Designing a minibinder against the putative HNH nuclease YajD

The target was the putative HNH nuclease YajD from Lactobacillales.

Target sequence: MSYSSRKADGGKYFAFYKSRAWEKMSYIYRLNNPCCEQCLKAGVIHKADVVDHIVEIRDDYSRRLDEKNLQSLCHACHNKKTAIEKKKRKKPSL

Starting binder sequence: LEEFLRELRNALAFLPYKEQLLKEYIEEGKSDDDIDLVRDTIAATKRRIPELIEEIIEAIKNAN

Folding the sequences together gives this model.
């Protein structure tokens, strides 16, 4: 018995992050930008843990392959960005 | 100066990958939108590299 094979709307973003294009882009970016960029702005040398899209691809899918839309972040800075973005989405307009 | 050098390093690192990606996308029959995106980003990077070199040279001259 089959059930729906339709994936959630996040399926295309998940698929992109599994793609060969992303695997290679993130690898190249980390080789060339091994330090957390937010820590560097603060004068601290700290190893990056992830490569992150500055503008999330859910907000602008056309920039998924734009290396100027990438940054290397440590987990702490990435968690801060995620929390800030989450806040923005939940904050009602007055 | 540092921002121009970083941007140039990234542009040079990504250009050969993007040219290979374009070939793969065409061979795989990706959508016209996907292929056009890769073409556009290659063209932008190629245009930016000589601009960055001029900016770096000018920045070095002004530091002396």
């Amino acid at each position: 018995m089959s059930y729906s094979s339709r994936k959630a709307d996040g399926g295309k973003y998940f698929a992109f992050y599994k793609s060969r294009a992303w695997e290679k882009m993130s690898y190249i970016y980390r080789l060339n930008n091994p330090c957390c960029e937010q820590c560097l702005k603060a004068g601290v040398i700290h190893k990056a843990d992830v490569v992150d899209h500055i503008v999330e691809i859910r907000d602008d899918y056309s920039r998924r392959l734009d290396e100027k839309n990438l940054q290397s972040l440590c987990h702490a800075c990435h968690n801060k960005k995620t929390a800030i973005e989450k806040k923005k989405r939940k904050k009602p307009s007055l | 100066l540092e921002e121009f050098l970083r941007e140039l390093r990234n542009a040079l690192a990504f250009l050969p990958y993007k040219e290979q990606l374009l070939k793969e996308y065409i061979e795989e029959g990706k959508s016209d939108d996907d292929i056009d995106l890769v073409r556009d980003t290659i063209a932008a990077t190629k245009r930016r590299i000589p601009e960055l070199i001029e900016e770096i040279i000018e920045a070095i001259k002004n530091a002396n």

All structures and effects on binding described here were computed, with each outcome reflecting a model's assessment of the interface rather than a measurement.

The first variant combined Phe14Val in the binder's first helix with Thr45Met in its second. Phe14 had rested against target Met25, Ile28, Tyr29 and Glu67, while Thr45 only grazed Glu67. Versus the starting design, this was probably a much weaker binder, and it could not be placed reliably on the target. Valine may have been too small to fill the ring's space, although the two replacements could not be judged separately.

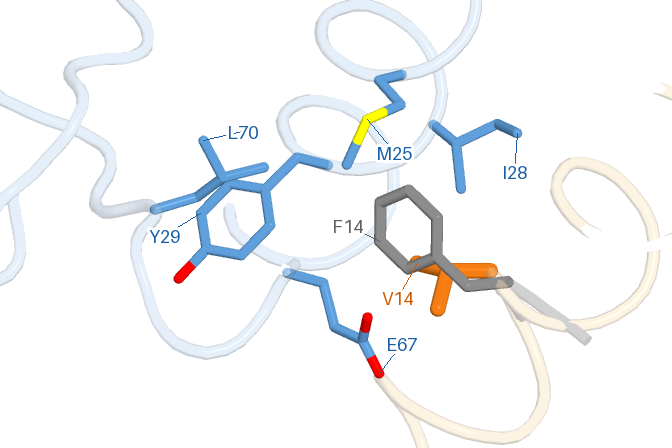
Phe14Val laid onto the earlier pose near target Met25, Ile28, Tyr29, Glu67 and Leu70, with the old side chain gray, the new one orange and target residues blue. In every panel, a dashed line is a polar contact in that particular model; a bond that most other predictions lack is treated as absent in the text.

Glu24Lys reversed a first-helix charge that had formed a salt bridge with target Arg20. Association was predicted to be strongly disfavored relative to the starting design. No dependable binding arrangement emerged, plausibly because an attractive charge pair had become a repulsive one.

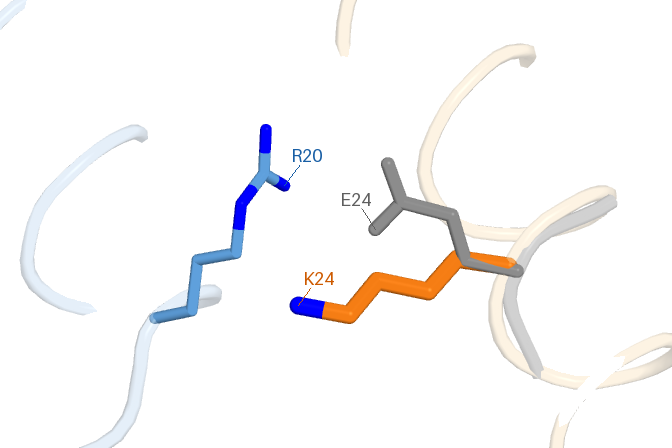
Glu24Lys laid onto the earlier pose beside target Arg20.

Tyr17Phe removed the hydroxyl from a first-helix ring lying against target Lys24, Met25 and Ile28. The variant was predicted to gain a great deal of affinity and became the working design. Phe17 kept those neighbors and added target Ala21, while binder Arg9 and Leu21 settled against target Asn32 and Leu65, respectively. This largely nonpolar surface probably suited a ring with no polar group to bury.

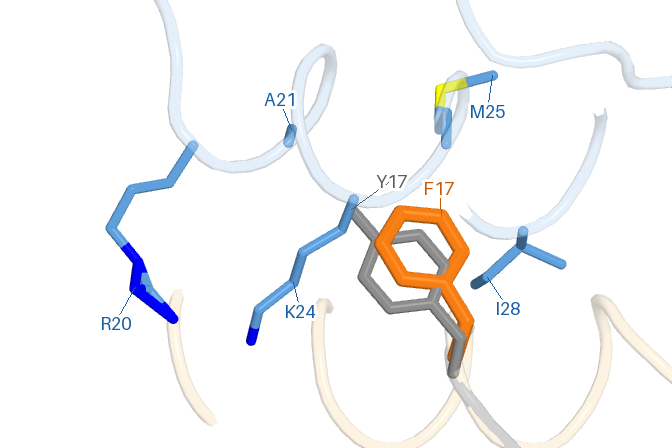
Tyr17Phe among target Arg20, Ala21, Lys24, Met25 and Ile28.

Glu7Lys and Ala13Ile were tried together in the first helix. Glu7 had paired with target Lys68, and Ala13 had lightly brushed target Ile28 and Asn32. The binder's modelled hold was far weaker, and its position became uncertain. Charge repulsion, crowding by the branched isoleucine, or both could have been responsible.

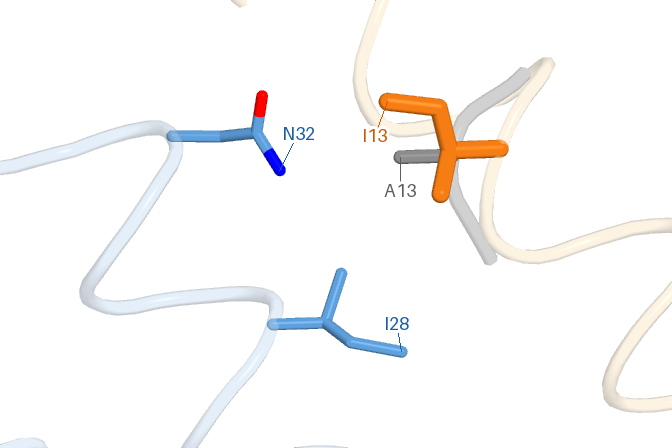
Ala13Ile beside target Ile28 and Asn32.

Phe14Arg was paired with Leu37Met. Phe14 occupied the target patch around Met25, Ile28 and Tyr29, and Leu37, in the second helix, leaned on target Arg64 and Leu65. The variant was expected to bind far less avidly than the working design, and no trustworthy complex was obtained. Putting a charge into a nonpolar patch was a likely cost, but the methionine may have contributed.

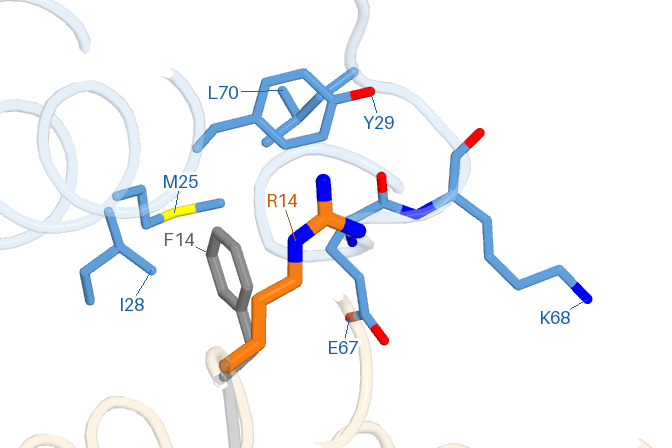
Phe14Arg laid onto the earlier pose near target Met25, Ile28, Tyr29, Glu67, Lys68 and Leu70.

Thr45His enlarged the second-helix residue that had just reached target Glu67. The computed strength of binding shrank. Yet His45 hydrogen-bonded to Glu67, binder Arg9 and Lys18 gained hydrogen bonds to target Asn33 and the Leu65 backbone, respectively, and binder Leu37 met target Ser62. These added contacts did not explain the decline.

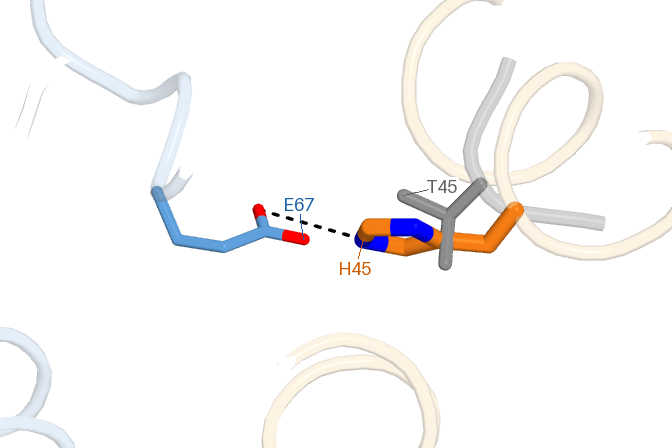
Thr45His beside target Glu67.

Thr41Tyr and Thr45Tyr put aromatic rings on neighboring turns of the second helix, where the threonines had skimmed target Leu65 and Glu67, respectively. Versus the working design, this was predicted to be a much weaker binder, and it found no well-defined placement. There may have been too little room beside the target loop for one or both rings.

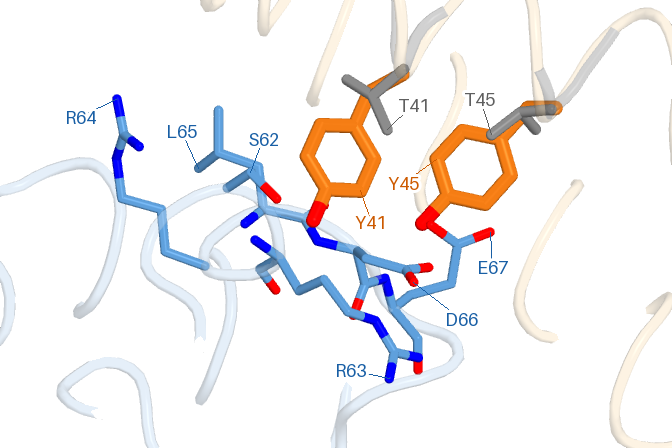
Thr41Tyr and Thr45Tyr laid onto the earlier pose along target Ser62 to Glu67.

Leu37Trp changed the binder leucine resting on target Arg64 and Leu65. Modelled association was heavily disfavored relative to the working design, leaving no reliable picture of the contacts. The broad, rigid indole probably could not fit where leucine had lain against the loop.

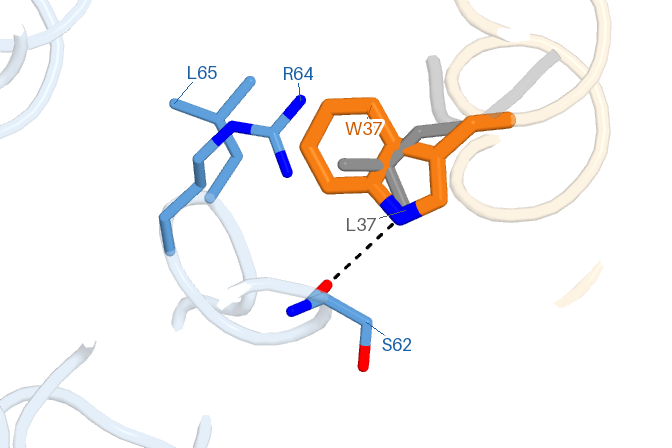
Leu37Trp near target Ser62, Arg64 and Leu65.

Lys30Glu, in the loop between the binder's helices, came with Asn64Gln at its C-terminus. Neither old residue had lasting contact with the target. The variant gained predicted affinity, and both replacements were carried into the working design. The new residues also stayed clear of the target, so contacts offered no explanation. A more negative binder might suit this basic target, but neither replacement was tested alone.

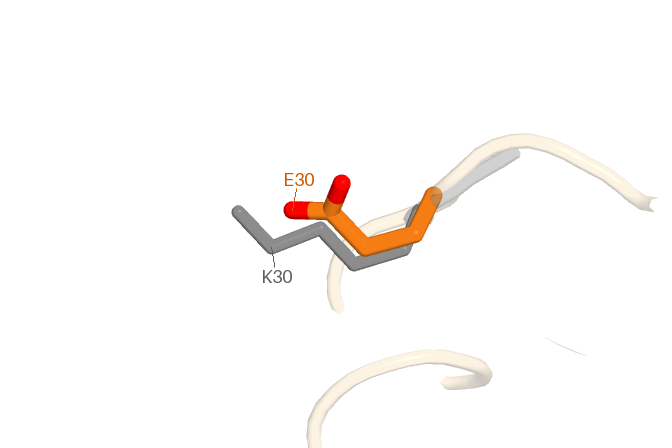
Lys30Glu, with no target residue close enough to be drawn.

Phe17Leu put an aliphatic side chain in place of the binder ring covering target Ala21, Lys24, Met25 and Ile28. The predicted hold on the target was weaker. Leu17 no longer reached Ala21, and new hydrogen bonds from binder Arg6 to target Tyr29 and binder Thr45 to target Glu67 did not compensate. Leucine apparently covered too little of the surface.

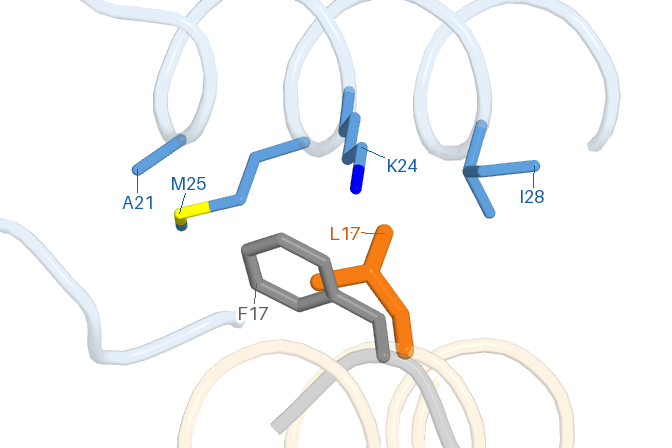
Phe17Leu among target Ala21, Lys24, Met25 and Ile28.

Phe17Trp placed a larger ring at the same site, against target Ala21, Lys24, Met25 and Ile28. This variant was expected to bind less avidly than the working design. Trp17 kept those neighbors, but binder Leu21 lost touch with target Ala21, and binder Glu24 lost a salt bridge it had been making with target Lys24. The extra bulk may have displaced the adjoining stretch of helix.

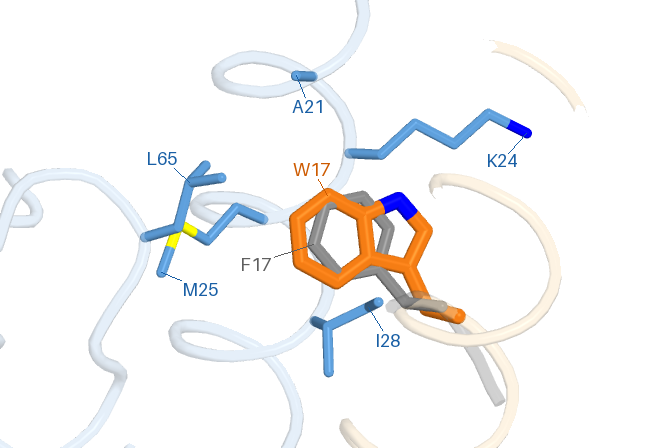
Phe17Trp among target Ala21, Lys24, Met25, Ile28 and Leu65.

Phe14His altered the binder ring that by then touched target Met25, Ile28, Tyr29, Glu67 and Leu70. Predicted binding strength fell sharply. The binder adopted a different pose, with His14 against target Pro34 and Cys35. A smaller, more polar ring seemed unable to anchor the original site, in keeping with the earlier variants that lacked Phe14.

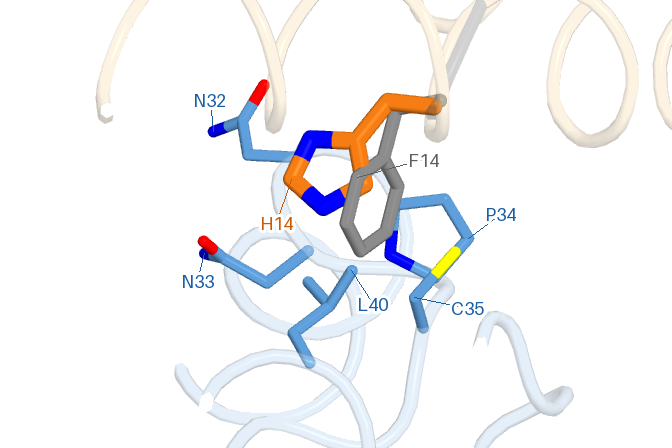
Phe14His, with the old binder laid onto the new pose, near target Asn32, Asn33, Pro34, Cys35 and Leu40.

Lys18Tyr replaced a first-helix residue that had formed a salt bridge with target Glu67. The variant was predicted to be the stronger binder and became the working design. Tyr18 lay against target Leu65 and hydrogen-bonded to the backbone of Leu65 and Glu67, as well as to the Glu67 side chain. Binder Glu7 lost its salt bridge to target Lys68, and binder Leu21 left target Ala21. A ring that offered both packing and a hydroxyl for the loop's exposed backbone probably outweighed these losses.

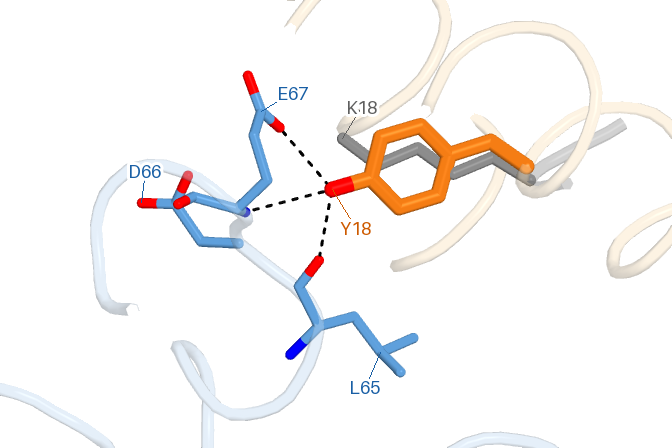
Lys18Tyr beside target Leu65, Asp66 and Glu67.

Val38Ala and Asp40Ser were combined in the second helix, where Val38 grazed target Leu65 and Asp40 had no consistent partner. Computed association was on par with the working design, which was retained. Ala38 still grazed Leu65, and Ser40 remained free. Binder Leu21 regained target Ala21, and binder Asp33 and Leu37 engaged target Arg64, without evident benefit. Both replaced positions appeared peripheral.

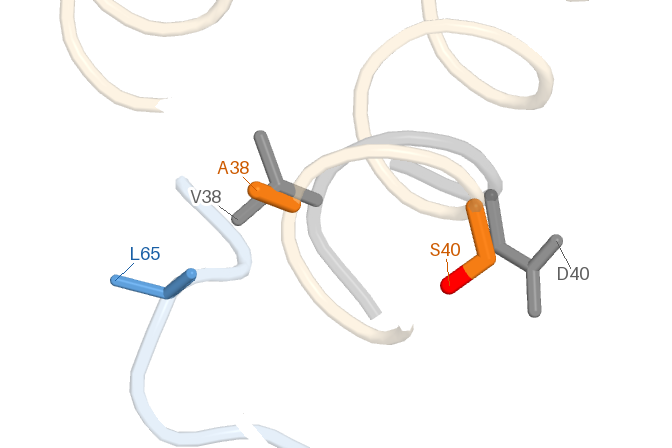
Val38Ala and Asp40Ser near target Leu65.

Val38Ala was then tried alone, trimming the binder side chain at the edge of target Leu65. The variant kept about the same predicted affinity and was not adopted. Ala38 stayed in marginal contact, and binder Leu37 again met target Arg64. Valine's extra methyl groups apparently contributed little.

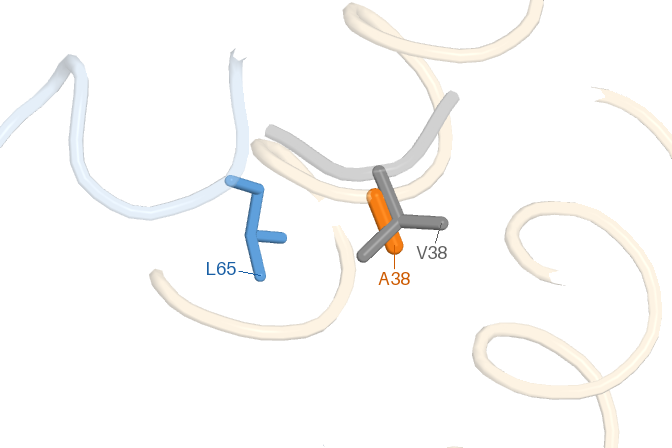
Val38Ala beside target Leu65.

Glu7Lys returned, this time with Arg9Ile. Binder Glu7 now only brushed target Lys68, while binder Arg9 lay against target Asn32 and hydrogen-bonded to its backbone. The modelled hold was essentially unchanged, and the working design stayed as it was. Lys7 made no lasting contact, Ile9 kept the packing on Asn32, and binder Tyr18 traded its hydrogen bond to the target Glu67 side chain for packing. Tolerance of Lys7 cast suspicion on Ala13Ile in the earlier pairing, although Glu7 had still held its salt bridge at that stage.

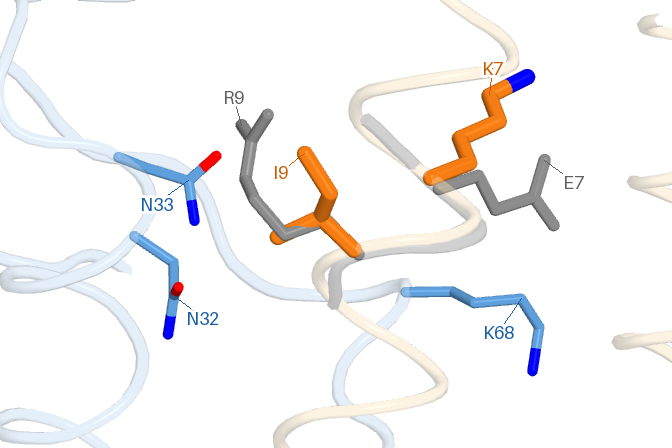
Arg9Ile and Glu7Lys near target Asn32, Asn33 and Lys68.

Asp36Asn neutralized a second-helix residue with no regular target contact. The variant was expected to bind about as well as the working design and was not kept. Asn36 likewise had no partner, which probably accounted for the lack of effect.

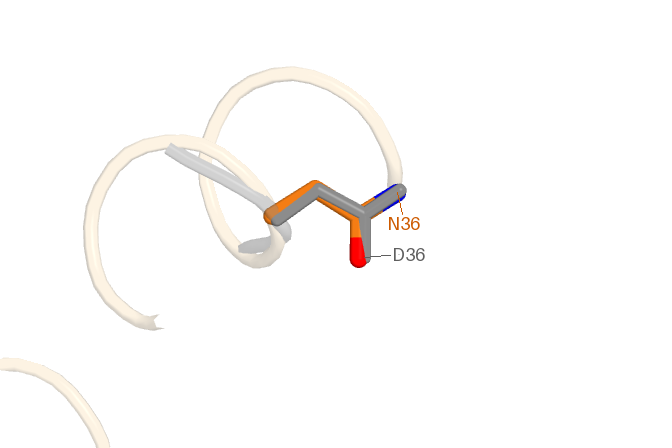
Asp36Asn, with no target residue close enough to be drawn.

The best design overall carried Tyr17Phe, Lys18Tyr, Lys30Glu and Asn64Gln. It was predicted to bind far better than the starting design, with a confidently modelled interface.

Final binder sequence: LEEFLRELRNALAFLPFYEQLLKEYIEEGESDDDIDLVRDTIAATKRRIPELIEEIIEAIKNAQ

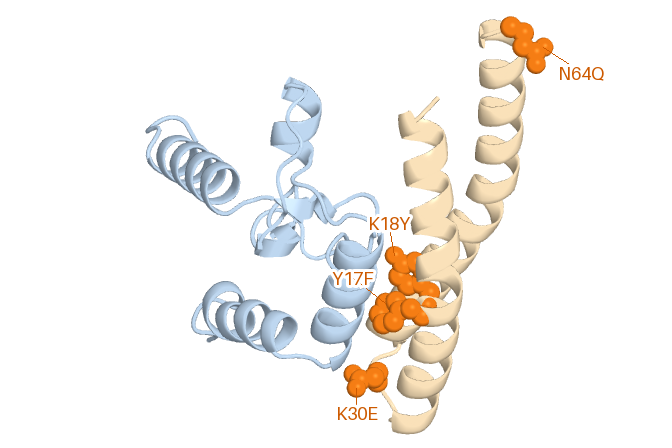
The whole final complex, with the target pale blue, the binder pale orange and side chains that differ from the start as orange spheres.

Taken together, the predictions favored an aromatic core on the binder's first helix. Phenylalanine at 14 covered target Met25, Ile28, Tyr29, Glu67 and Leu70, and phenylalanine at 17 suited the adjoining Ala21 to Ile28 surface better than tyrosine, leucine or tryptophan. Tyrosine was preferred to lysine at 18, where it met the target's Leu65 to Glu67 loop. Binder Leu21 and Leu37 also packed against target Leu65.

Around that core, the favored design kept binder Glu24 and Asp34 opposite target Lys24 and Arg64, with binder Arg6, Arg9 and Asn10 meeting target Glu37, Asn32 and Asn33, respectively. The predictions argued against replacing binder Phe14, or placing lysine at 24, tryptophan at 37 or histidine at 45. Added bulk at 13 and 41 was also suspect, though it was tested only in combinations. Binder positions 7, 9, 36, 38 and 40 tolerated the replacements tried once Tyr18 was present, and extra contacts alone did not ensure stronger predicted binding.